Scientist: How does a small helical binder grip a surface where tryptophans and valines lie beside carboxylates and exposed backbone? It has to cover the greasy parts without stranding the polar groups. The target is a CULT domain-containing protein from Spiruromorpha.

Target sequence: MYLLWLMSCAALTIPAGSVALLCRNCGHDIVKGSALTNEKSVKAIRSYNMTILGRNQLVQVFENAVPEKFDVITASTAELRLAGKSYLADTWWPNYEWTVCVCPSCGFHLGWYFQSGNIQAKMHKSFVGLVLDYLISEEYVDLLTWVP

Starting minibinder, 85 residues: NDGEIVKLSEKGRKKVEEFLEKSPFQEFSEEDQKKLLKMLNDAMDGKISLNELKRRIKQELGYLAAAYSHFFTAVIKLLREQMAQ

Colleague: Nothing here comes from an assay; all structures and binding effects are a model's predictions. The binder's third helix lies across target Trp92, Trp98 and Trp112, while a binder loop meets target Lys85 and Tyr87.

Scientist: Does p.Thr73Ile, in that helix, impair binding?

Colleague: Yes, predicted binding is severely impaired. Binder Thr73 hydrogen-bonds to the backbone of target Ala65. Isoleucine is bulkier and lacks the hydroxyl, a plausible cause, but the variant cannot be placed reliably on the target.

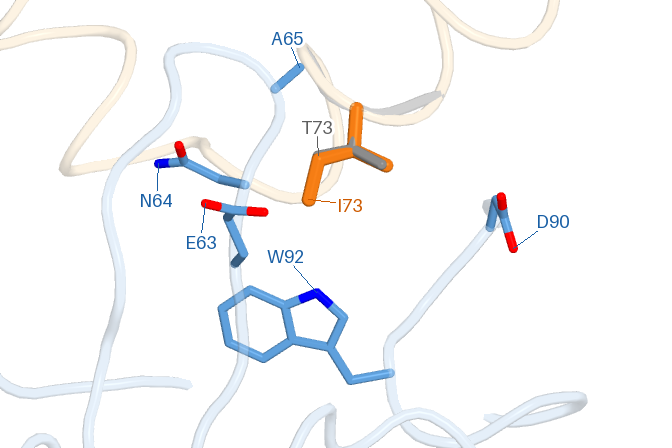
Binder p.Thr73Ile is overlaid on the earlier pose, old side chain gray and new orange, with target Asn64, Ala65 and Asp90 in blue. Only one of the repeated predictions is pictured each time, with dashes for its possible hydrogen bonds; the discussion ignores those that don't recur across predictions.

Scientist: Is the p.Pro24Lys + p.Lys77Pro variant going to bind worse?

Colleague: Yes, far worse in the prediction. In the loop, Lys24 retains proline's contacts with target Tyr87 and Trp98 and bonds to the target's Lys85 backbone, but binder Glu27 loses Tyr87. Pro77 gives up a salt bridge to target Asp90 and may distort the third helix. Either mutation could be responsible.

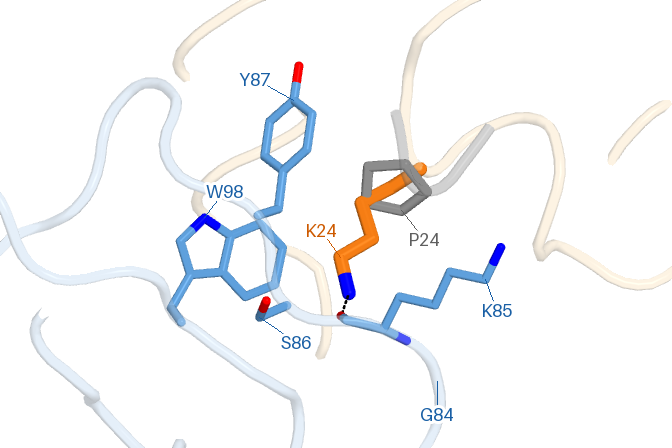
Binder p.Pro24Lys is shown with target Lys85, Tyr87 and Trp98.

Scientist: Tell me whether p.Lys77Ile leaves binding better or worse.

Colleague: Neither; predicted binding looks about equal, so the starting sequence remains the working design. The bridge to target Asp90 goes, while binder Thr73 gains packing against target Ala65. That bridge seems dispensable.

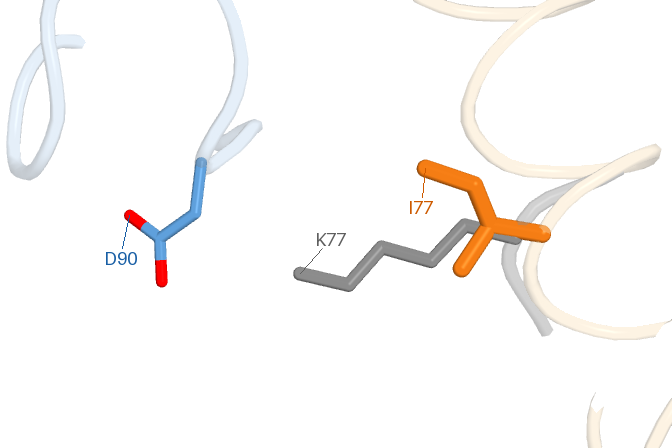
Binder p.Lys77Ile appears beside target Asp90.

Scientist: What's the binding outcome of p.Pro24Ala?

Colleague: A predicted improvement, and this becomes the working design. Alanine touches target Tyr87 and Trp98 as proline does. Elsewhere, binder Phe19 meets target Ala89, binder Glu27 meets target Gly84, and binder His70 bonds to the target's Asp90 backbone. Removing proline's ring may let the loop settle more comfortably.

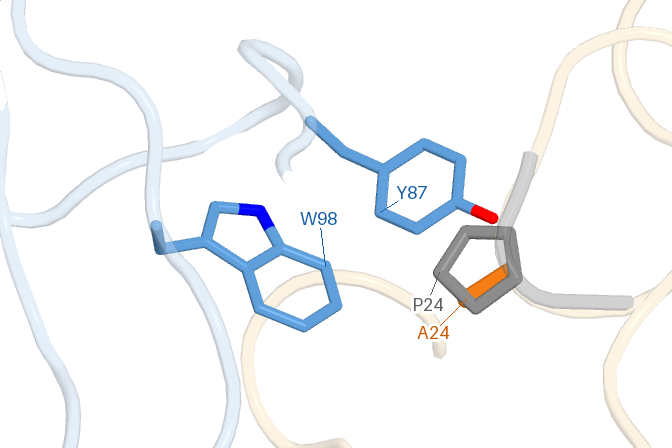
Binder p.Pro24Ala is shown with target Tyr87 and Trp98.

Scientist: Is binding enhanced by p.Ala67Pro + p.Lys77Leu, both in the third helix?

Colleague: No, it is computed to be essentially unaltered, and neither is kept. Pro67 preserves alanine's packing against target Val100 and His109 and its backbone bond to target Trp112. Leu77 drops the salt bridge. New hydrogen bonds to target Asn64 and Thr91 may offset losses around target Ala89 and Asp90.

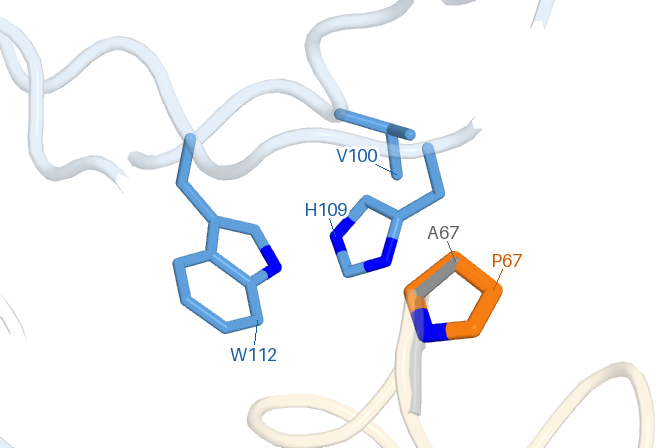
Binder p.Ala67Pro appears with target Val100, His109 and Trp112.

Scientist: Would ordering p.Ala67Trp + p.Thr73Tyr give me a better binder?

Colleague: No, a worse one is expected. Trp67 keeps alanine's contacts and adds target Val102. Tyr73 rests against target Thr91, abandoning threonine's contacts with target Ala65 and Asp90. I suspect the lost bond to that alanine's backbone, although tryptophan's effect is not isolated.

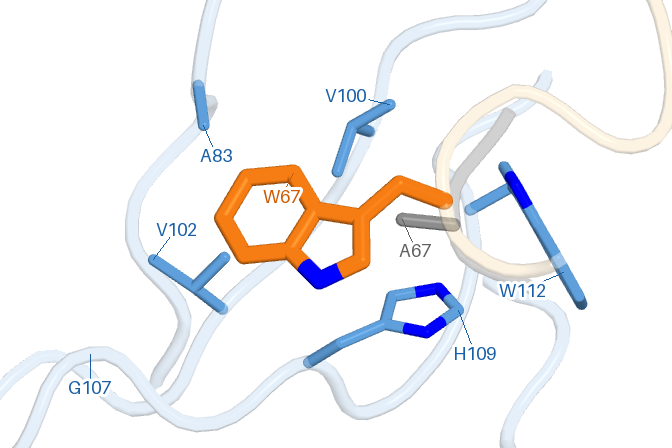
Binder p.Ala67Trp is shown with target Val100, Val102, His109 and Trp112.

Scientist: Does p.Lys22Asp, in the first helix, impair binding?

Colleague: No; predicted binding is left intact, and the working design stands. Either side chain only grazes target Tyr87, which probably explains why reversing the charge matters so little.

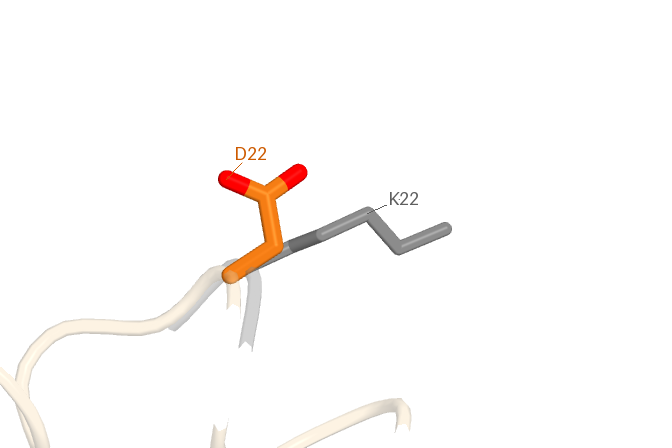
Binder p.Lys22Asp is shown with no target residue near enough to draw.

Scientist: Is p.Tyr68Gln, in the third helix, going to bind worse?

Colleague: No, about equally by prediction, and it is not adopted. Tyrosine lies against target Trp98 and Val100, which glutamine merely brushes. Binder His70 and Thr73 gain contacts with target Thr91 while losing some with Asp90. The aromatic ring appears optional.

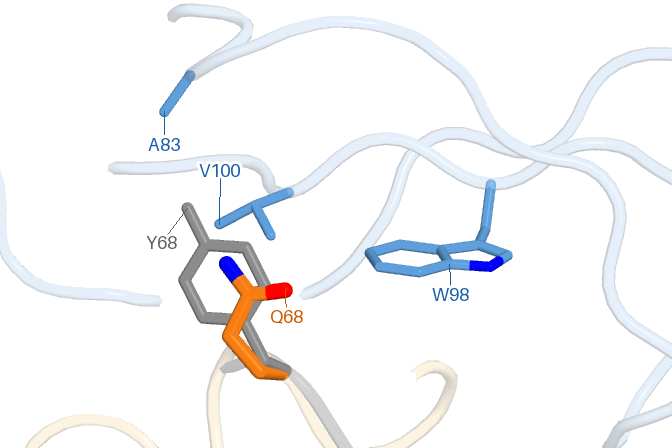
Binder p.Tyr68Gln appears with target Ala83, Trp98 and Val100.

Scientist: Tell me whether p.Glu27Ile + p.Ala74Leu binds better or worse than the working design.

Colleague: Worse, the model says. The loop's Glu27 hydrogen-bonds to target Tyr87 and the Lys85 backbone, which isoleucine's side chain cannot do. In the third helix, Leu74 keeps alanine's contact with target Asp90 and reaches target Ala89, which binder Phe19 loses. The missing hydrogen bonds are a likely cost, though leucine may contribute.

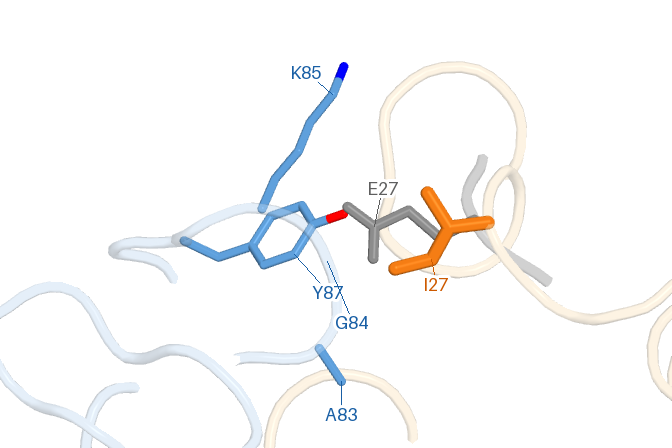
Binder p.Glu27Ile is shown with target Gly84, Lys85 and Tyr87.

Scientist: What's the binding outcome of p.Ala24Phe + p.Thr73Tyr?

Colleague: A large predicted reduction. No dependable bound arrangement emerges, so there are no new contacts to interpret. Big rings replace small residues facing target Tyr87 and Trp98 at one position and target Ala65 and Asp90 at the other, so crowding and the loss of threonine's bond are both possibilities.

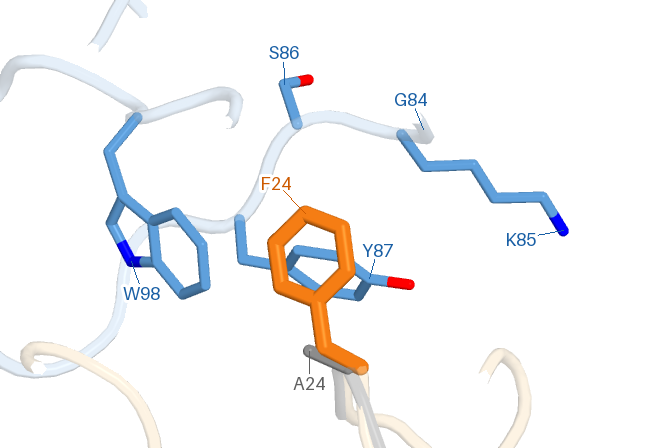
Binder p.Ala24Phe is overlaid on the earlier pose near target Lys85, Tyr87 and Trp98.

Scientist: Is binding enhanced by p.Ala66Met + p.Tyr68Leu?

Colleague: No, modelled binding is greatly diminished. In the third helix, Ala66 sits against target Phe70, and Tyr68 against target Trp98 and Val100. The variant moves to a different pose, where neither replacement holds a lasting contact. Since glutamine is tolerated at 68, methionine's bulk is suspect, but leucine is not cleared.

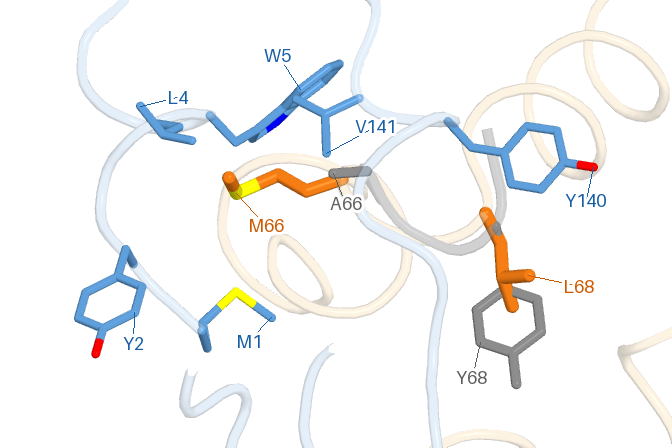
Binder p.Ala66Met + p.Tyr68Leu is shown with the old binder overlaid on the new pose, near target Met1, Tyr2, Trp5 and Tyr140.

Scientist: Would ordering p.Phe71Ile give me a better binder?

Colleague: No, an equivalent one is predicted, so Phe71 stays. Isoleucine still reaches target Trp98 from the third helix, although binder Ala24 and His70 shed some contacts. An aliphatic side chain seems sufficient here.

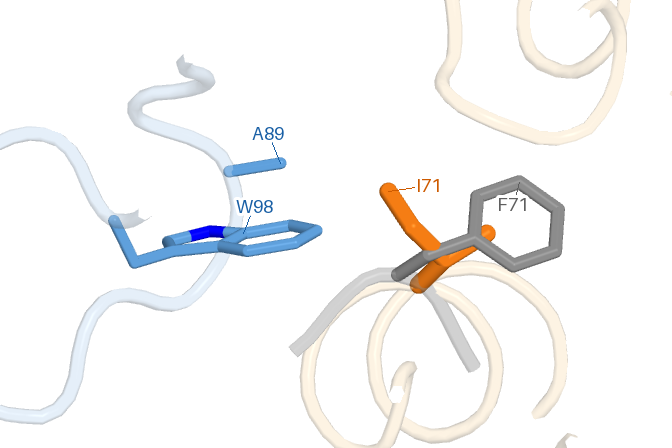
Binder p.Phe71Ile appears with target Ala89 and Trp98.

Scientist: Does p.Ala65Ser + p.Lys77Arg impair binding?

Colleague: No, it improves predicted binding, and both join Ala24 in the working design. The binder's Ala65, in the third helix, only skims target Asn64 and Val66, whereas serine hydrogen-bonds to target Glu68. Arg77 maintains the bridge to target Asp90. The new bond is an attractive explanation, but neither mutation is assessed alone.

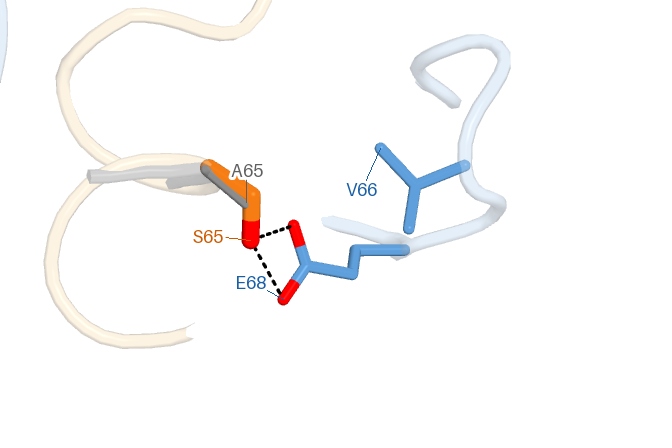
Binder p.Ala65Ser is shown with target Val66 and Glu68.

Scientist: Is the p.Ala24Gln variant going to bind worse?

Colleague: Yes, it is expected to. Alanine now touches only target Tyr87, and glutamine adds target Trp98. However, binder Phe19 loses target Ala89, and binder His70 and Thr73 lose packing against target Asp90. A longer side chain may nudge the neighbouring interface out of place.

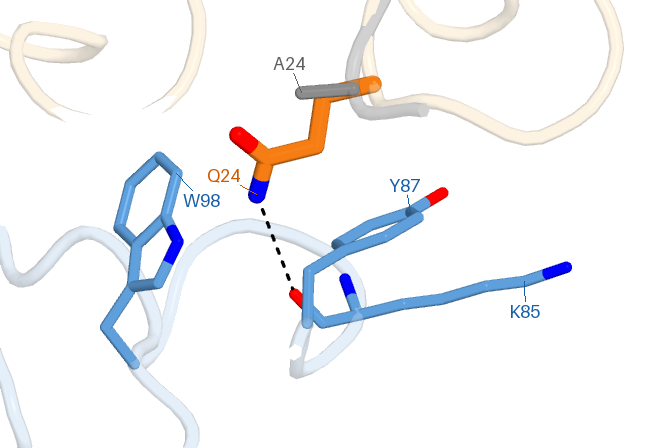
Binder p.Ala24Gln appears with target Lys85, Tyr87 and Trp98.

Scientist: Tell me whether p.Ala66Lys + p.His70Phe leaves binding better or worse.

Colleague: Much worse, as computed. Binder His70 nestles among target Asp90, Thr91, Trp92, Trp98 and Trp112, while binder Ala66 meets target Phe70. In the variant the binder shifts, and neither new residue finds a stable partner. Phenylalanine lacks histidine's polar nitrogens and lysine may be too long; either could explain it.

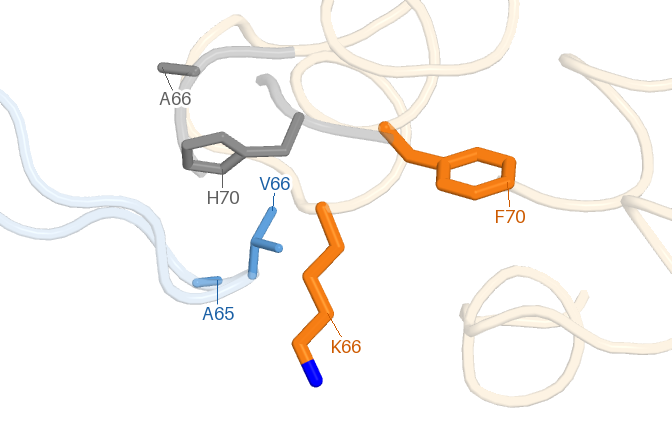
Binder p.Ala66Lys + p.His70Phe is shown with the old binder overlaid on the new pose, near target Ala65 and Val66.

Scientist: What's the binding outcome of p.Ser69Val + p.Thr73Arg?

Colleague: A large reduction is predicted, with no trustworthy placement on the target. In the third helix, Ser69 bonds to target Asn64 and touches target Trp92, while Thr73 bonds to the target's Ala65 backbone. Removing both small hydroxyl side chains plausibly unseats the helix, though their shares are unknown.

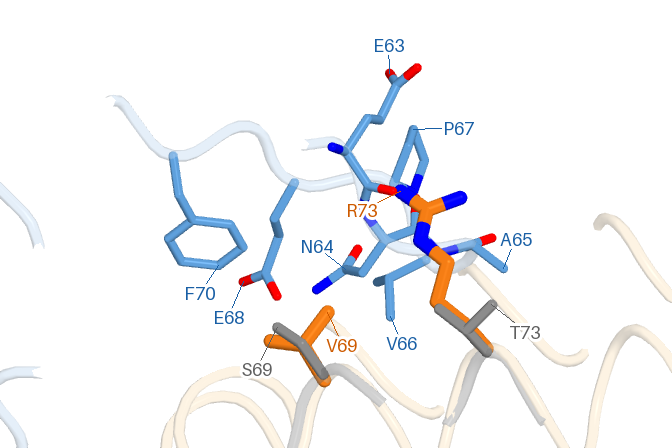
Binder p.Ser69Val + p.Thr73Arg is overlaid on the earlier pose near target Asn64, Ala65 and Val66.

Scientist: Which design comes out best overall?

Colleague: The one carrying p.Pro24Ala + p.Ala65Ser + p.Lys77Arg. It is predicted to bind far better than the start, with a confidently modelled interface.

Final sequence: NDGEIVKLSEKGRKKVEEFLEKSAFQEFSEEDQKKLLKMLNDAMDGKISLNELKRRIKQELGYLSAAYSHFFTAVIRLLREQMAQ

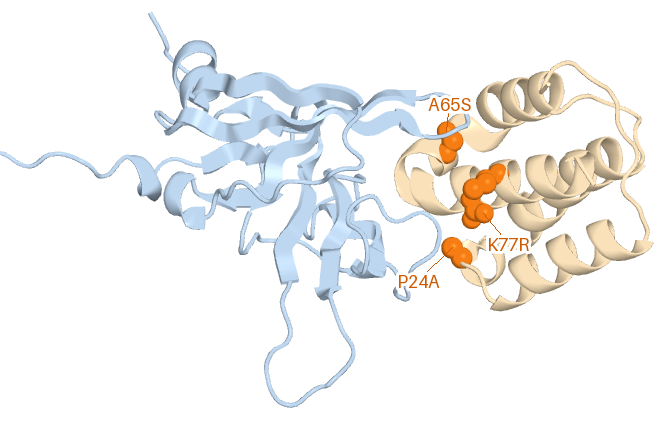
The whole final complex shows the target in pale blue and the binder in pale orange, with side chains that differ from the start as orange spheres.

Scientist: So what does this target want from a binder?

Colleague: The predictions favor a close-fitting third helix with well-placed polar groups. Binder Thr73, bonding to target backbone, has the clearest support. Paired mutations suggest keeping Ala66 small against target Phe70, Ser69 beside target Asn64, and His70 among the target's tryptophans. They also favor Ser65 facing target Glu68 together with Arg77 facing target Asp90, although the salt bridge itself looks optional.

In the binder's loop, they favor a small alanine at 24 and, less certainly, a hydrogen-bonding glutamate at 27. Binder positions 22, 68 and 71 allow some latitude. They argue against longer side chains at 24, bulky replacements at 66 or 73, and possibly proline at 77. An extra local contact seems a poor trade when it disturbs the surrounding fit.